Client: A lone histidine supplies the only aromatic ring in this site on BolA, a protein from Pseudomonadota. What does such a surface want from my antibody Fv?

The target is: MGMKDAIAAKLTAGLSPTHLSVTDESDRHIGHSGWREGGETHFRVDITSPAFAGKSRIERHRMVNALLAEEFARGMHALAVTARAPGE

The starting design is: VH: QVQLVQSGAEVKKPGSSVKVSCKASGGSFSGSLISWVRQAPGQGLEYLGNILPGFGFARYNQKFKGRVTITADKSTSTAYMELSSLRSEDTAVYYCARNEFDISTLRLEDYWGQGTMVTVSS VL: DVVMTQSPLSLPVTLGQPASISCRSSQSVDENSEANQLYWFQQRPGQSPRRLIYKISDLDSGVPDRFSGSGSGTDFTLKISRVEAEDVGVYYCMQRGDTTDTFGQGTKLEIK

In silico complex, binder last:
Amino acid sequence: MGMKDAIAAKLTAGLSPTHLSVTDESDRHIGHSGWREGGETHFRVDITSPAFAGKSRIERHRMVNALLAEEFARGMHALAVTARAPGE
Amino acid sequence: QVQLVQSGAEVKKPGSSVKVSCKASGGSFSGSLISWVRQAPGQGLEYLGNILPGFGFARYNQKFKGRVTITADKSTSTAYMELSSLRSEDTAVYYCARNEFDISTLRLEDYWGQGTMVTVSS
Amino acid sequence: DVVMTQSPLSLPVTLGQPASISCRSSQSVDENSEANQLYWFQQRPGQSPRRLIYKISDLDSGVPDRFSGSGSGTDFTLKISRVEAEDVGVYYCMQRGDTTDTFGQGTKLEIK
């Protein structure tokens, strides 16, 4: 029941991507003052979706964030998004 | 529970249009993908297109470009597929299918309507 | 356009024996993508289709573990470890592409 899997599944259902990579980057902070036990606070999303065609970068990020509102409420602290339309 | 209920069977003449509805209940309509797939008698499955109701974004199989229109009404949780310029080879059962994330299972769940028979004959 | 080729198209099997269905795509599937674009469907006689497998190998809810999916690149396989009477039907692979989803031709599984 991981947040990575929830992010991947929600983006798949809501944006029908042709490529999707979801990485939990929380572990890159292990041993630093900001590290938190349990992880799942920092994610990277690389997503390609035909729904992004003709959309600005800001609009694409809003579309992604709208699908993940529950994950932010559950403690996801940071989300880095690279959003492409096919052929970009 | 999630259910998809399609409109009833239709008999159409060549050259006319048909519009099939697919009413979804349960789950998150705006967070799902609705696809349309048909099956001619004794034949395999053929994709027509899909829609992301949350963003109003539809995609179409190039084979049907210009003849198929897929829409969704979020207020009634209903998707529609309209096929125009009907030919006899369009006789098929038309299915809607819904892909949705279920947080309780953490899986992409797959739901299908019961199918709508469309018969095109003189 | 993506082309999906299934073999065999007809598969008679003895109850309790294994069955294997191949699917080849004209376009490679990125197995490292979380969006994973390769699916298997079952259609029992007189019923709507049902998804069995998504992401090449992940079983859908309620699908018995005698079903398994595997493959990479362009070559994919659905296996049934021990065929039961309820497995009769037509099986389709499908790849979701950039513009179109494409089904294979179907494989009719029958008990001989």

Consultant: Every structure here is computed, and every gain, loss or unchanged result is likewise an estimate rather than a measurement. Numbering runs sequentially along each chain, not by an antibody scheme. Light-chain CDR-L1 lies against the strand bearing that histidine, target H19, while the heavy-chain loops mostly cover helices. The starting design is our first baseline.

Client: What about heavy-chain F101->Y, in CDR-H3?

Consultant: The phenylalanine rests against target A6, A9 and K10, along a helix. The variant outperforms in silico and becomes the baseline. Tyrosine keeps the same partners. Its hydroxyl may suit a partly exposed position, though no new hydrogen bond explains the gain.

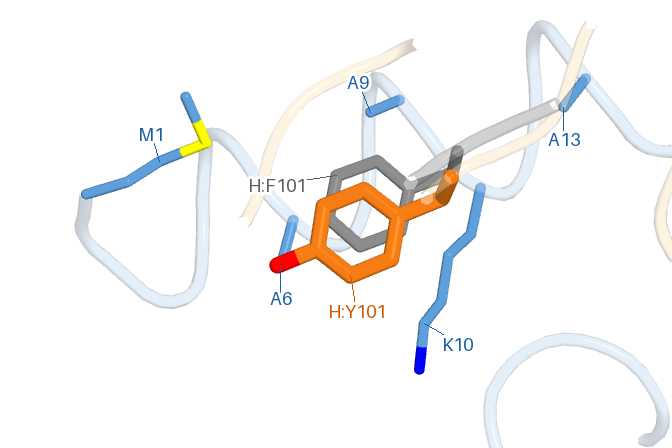
Heavy-chain F101->Y, with the old side chain gray, the new one orange, and target residues including A6, A9 and K10 blue. Each close-up shows one of several predicted models, with close polar atoms joined by dashes; only those that persist from model to model count as bonds in the text.

Client: And the same exchange in CDR-H2, heavy-chain F57->Y?

Consultant: This ring lies on target P50 and A51. The mutation is predicted to be strongly deleterious, and the complex cannot be modelled reliably. Perhaps the hydroxyl lacks room or a polar partner on this nonpolar patch.

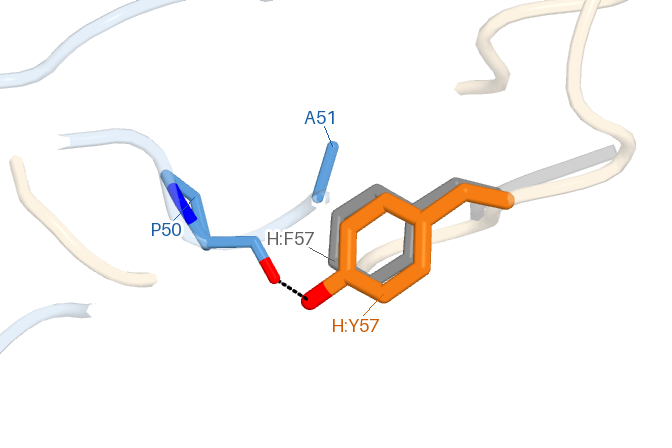
Heavy-chain F57->Y beside target P50 and A51.

Client: How does heavy-chain R59->W fare?

Consultant: In the baseline, this CDR-H2 arginine leans on target P50. Predicted affinity is far lower, with no dependable placement of the antibody. A rigid indole may not fit where a flexible chain does, and is unlikely to reproduce the hydrogen bond to target S16 seen in the starting model.

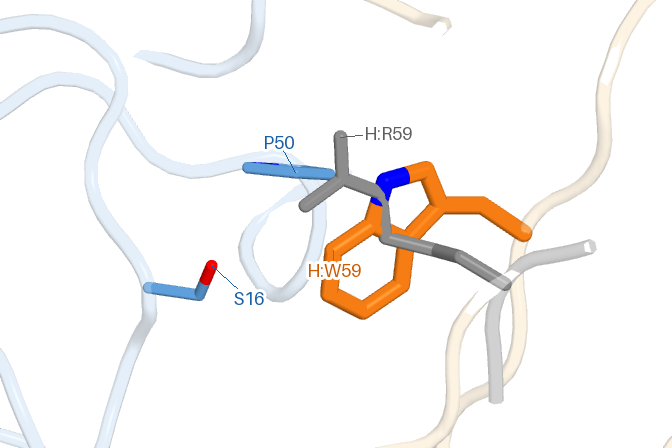
Heavy-chain R59->W with target S16 and P50.

Client: What happens with heavy-chain S32->L, in CDR-H1?

Consultant: The serine only grazes target A13. Leucine brings a large predicted loss and leaves the binding geometry uncertain. The loop may need a small residue here to hold its shape.

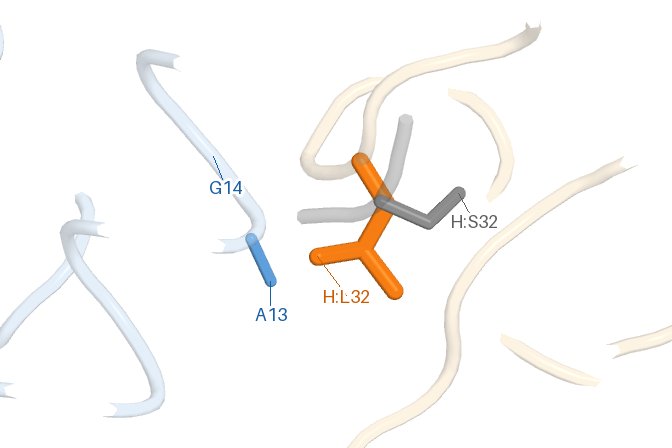
Heavy-chain S32->L near target A13 and G14.

Client: And heavy-chain L52->V?

Consultant: This CDR-H2 leucine nestles against target G14, L15 and S16, where a helix ends. Valine underperforms badly in silico, and no trustworthy arrangement emerges. Being shorter and branched nearer the backbone, it probably cannot reach the surface that the glycine leaves open.

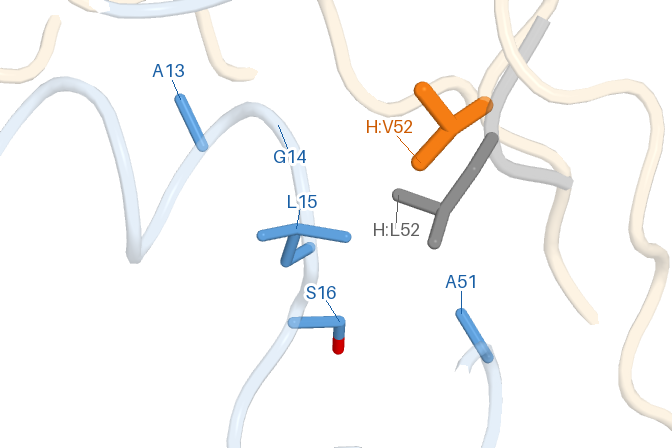
Heavy-chain L52->V laid onto the baseline pose, with target G14, L15 and S16.

Client: What does light-chain D30->S do?

Consultant: The aspartate, in CDR-L1, brushes target H19. Predicted affinity is lower. Serine makes no persistent contact, so a weak polar attraction to the histidine may be lost.

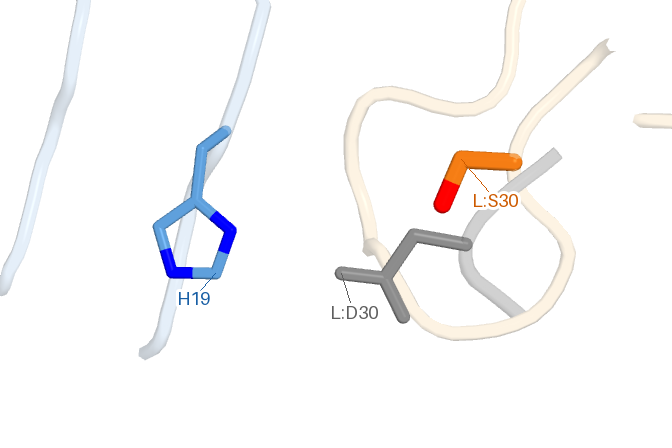
Light-chain D30->S near target H19.

Client: In the same loop, what about light-chain A35->I?

Consultant: The alanine fits against target P17, H19 and L20. Isoleucine is predicted to be severely damaging, and its contacts cannot be assigned with confidence. Its bulk could push the loop off the strand, disturbing the neighbouring hydrogen bonds to target L20.

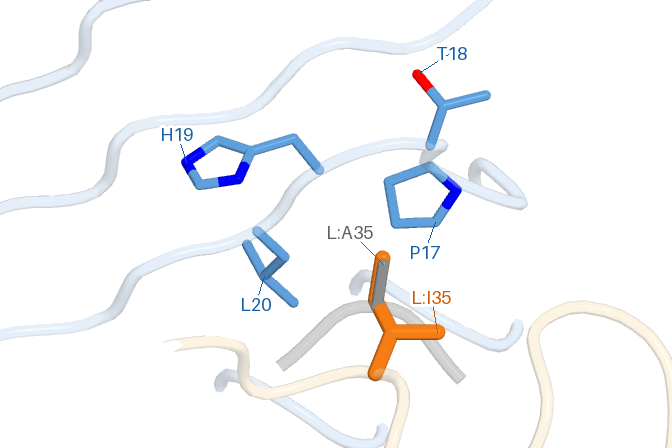
Light-chain A35->I with target P17, T18, H19 and L20.

Client: How about heavy-chain L52->W?

Consultant: The leucine being replaced sits on target G14, L15 and S16. There is a large predicted loss, without a credible model of the complex. Tryptophan is probably too big; taken with valine, that suggests a space closely matched to leucine.

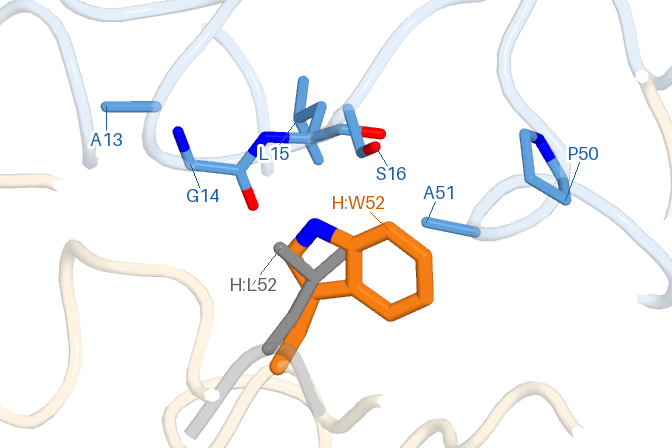
Heavy-chain L52->W among target residues including G14, L15 and S16.

Client: And heavy-chain S32->N?

Consultant: Serine has just its glancing contact with target A13. Predicted affinity is much lower with asparagine, and the docking is unresolved. Since both a polar and a greasy replacement suffer, size looks more important than polarity.

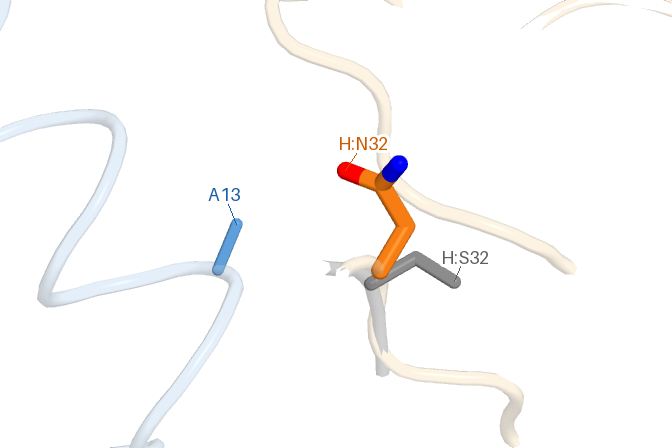
Heavy-chain S32->N laid onto the baseline pose, beside target A13.

Client: What about its neighbour, heavy-chain G31->S?

Consultant: The glycine skims target A13, G14 and L67. This variant underperforms in silico. Serine keeps those faint contacts, so they do not explain the result; the loop may prefer glycine's backbone freedom.

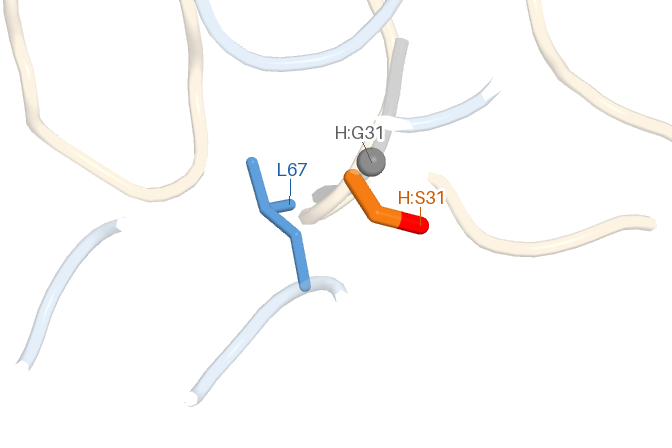
Heavy-chain G31->S near target L67.

Client: What comes of heavy-chain L106->G, in CDR-H3?

Consultant: The leucine lies against target M1. Its removal is predicted to be neutral, and the baseline keeps leucine. Glycine retains only a marginal contact, suggesting that packing on this probably mobile terminus is worth little.

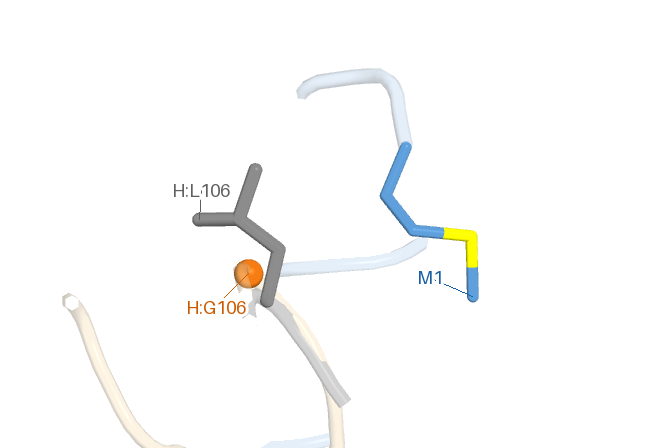
Heavy-chain L106->G beside target M1.

Client: And light-chain N36->A?

Consultant: This CDR-L1 asparagine has no consistent target partner. Alanine is predicted to be beneficial and joins heavy-chain Y101 in the baseline. It lightly touches target T12, and light-chain Q37 now settles against target T18. A smaller side chain may let the loop sit closer.

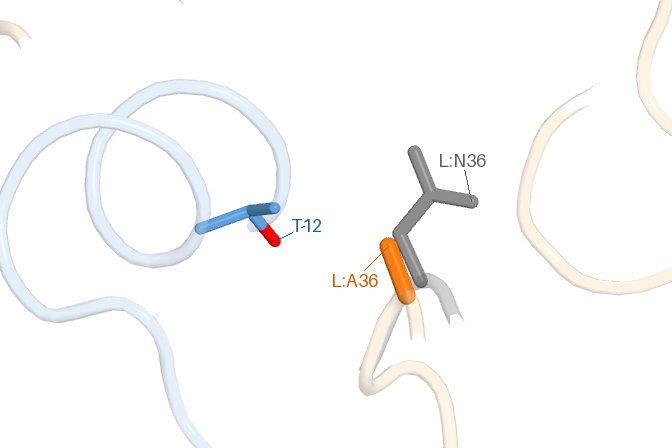
Light-chain N36->A near target T12.

Client: How does heavy-chain S32->I compare with that baseline?

Consultant: Serine still just reaches target A13. The predicted loss is large. Isoleucine grazes target L67, and light-chain R96 gains a hydrogen bond to target S16. However, heavy-chain L33 loses its backbone hydrogen bond with target A13, while heavy-chain L52 and F55 lose their packing on target G14 and L67, respectively. Extra bulk seems to shift the heavy chain, which would fit leucine and asparagine too.

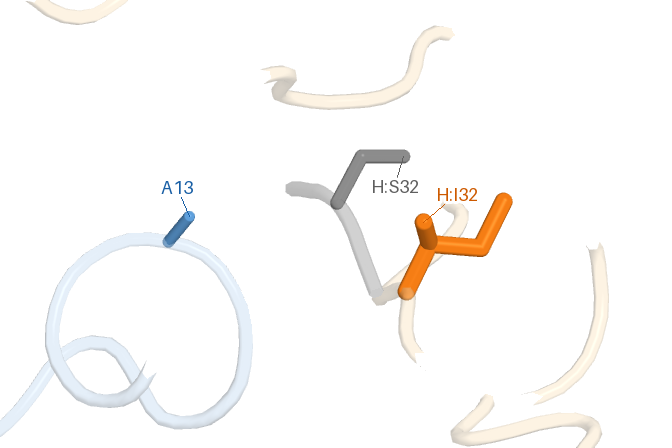
Heavy-chain S32->I beside target A13.

Client: What does heavy-chain L106->G do with light-chain A36 present?

Consultant: Here even leucine scarcely meets target M1. Predicted affinity is essentially unchanged, so the baseline stands. Glycine keeps that faint contact, and heavy-chain R59 gains a hydrogen bond to target S16. Packing is lost between heavy-chain Y101 and target M1, light-chain Q37 and target T18, and light-chain D98 and target P86. These shifts may cancel or simply matter little.

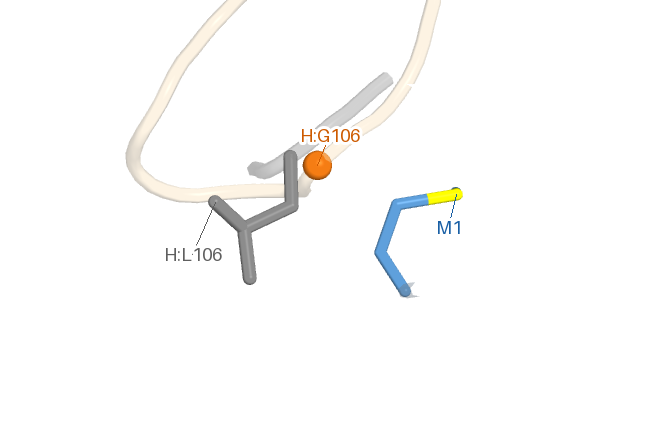
Heavy-chain L106->G with target M1.

Client: What about heavy-chain E100->L?

Consultant: The glutamate, in CDR-H3, makes slight contact with target A13. Leucine gives a predicted gain and enters the baseline. Its contact is equally slight, and light-chain Q37 and D98 come away from target T18 and P86, so contacts offer no clear explanation. Removing a charge beside a nonpolar helix face may lower the cost of shedding water.

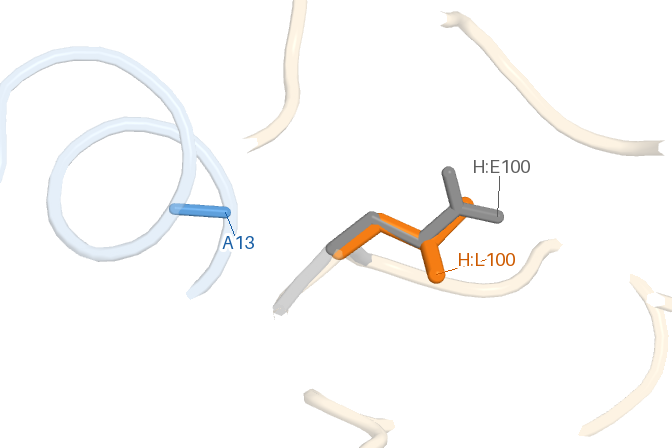
Heavy-chain E100->L near target A13.

Client: And light-chain E34->D?

Consultant: This CDR-L1 glutamate presses against target L20 and shares a backbone-to-backbone hydrogen bond with it. Aspartate is predicted to be tolerated, with no clear change, and is not carried forward. It keeps both interactions and adds a hydrogen bond to the backbone of target V22. The backbone pairing probably matters more than side-chain length.

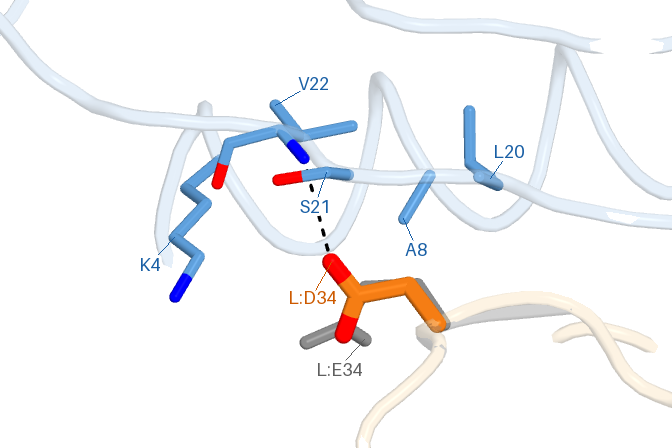
Light-chain E34->D with target K4, A8, L20, S21 and V22.

Client: Which design is best overall?

Consultant: The one with heavy-chain E100->L/F101->Y and light-chain N36->A. It far outperforms the start in silico, although confidence in its modelled interface is moderate.

Its sequence is: VH: QVQLVQSGAEVKKPGSSVKVSCKASGGSFSGSLISWVRQAPGQGLEYLGNILPGFGFARYNQKFKGRVTITADKSTSTAYMELSSLRSEDTAVYYCARNLYDISTLRLEDYWGQGTMVTVSS VL: DVVMTQSPLSLPVTLGQPASISCRSSQSVDENSEAAQLYWFQQRPGQSPRRLIYKISDLDSGVPDRFSGSGSGTDFTLKISRVEAEDVGVYYCMQRGDTTDTFGQGTKLEIK

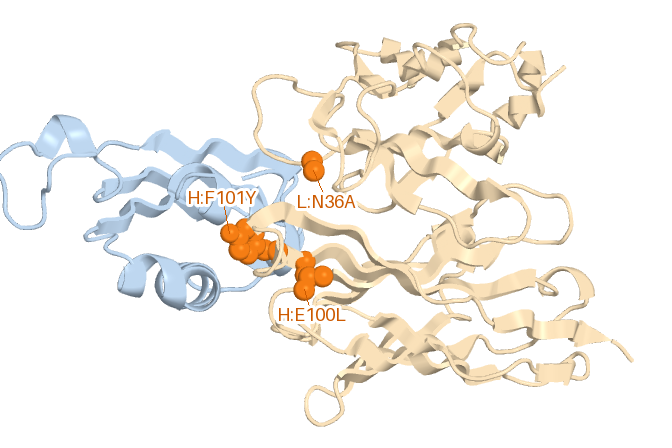
The whole final complex, with the target pale blue, the binder pale orange, and side chains that differ from the start as orange spheres.

Client: So what does this target want from a binder?

Consultant: The predictions favor closely fitted nonpolar side chains, anchored by hydrogen bonds to the target's backbone. Heavy-chain L52 covers target G14 and L15, heavy-chain F55 meets target L15, M63 and L67, and heavy-chain F57 lies on target P50 and A51. Heavy-chain R59 bonds to target S16, and heavy-chain L33 to the backbone of target A13. Along that alanine's helix, where heavy-chain L108 also rests, they favor tyrosine at heavy-chain 101 and leucine over glutamate at heavy-chain 100.

On the strand, light-chain S33 and E34 hold the backbone of target L20, with aspartate serving about as well as glutamate, and alanine is preferred at light-chain 35 and 36. The side chain at heavy-chain 106 appears dispensable.

The predictions argue against enlarging heavy-chain G31, heavy-chain S32 or light-chain A35, resizing heavy-chain L52, adding a hydroxyl to heavy-chain F57, putting tryptophan at heavy-chain 59, or trading light-chain D30 for serine. They favor keeping those small residues small, even where they hardly touch the target.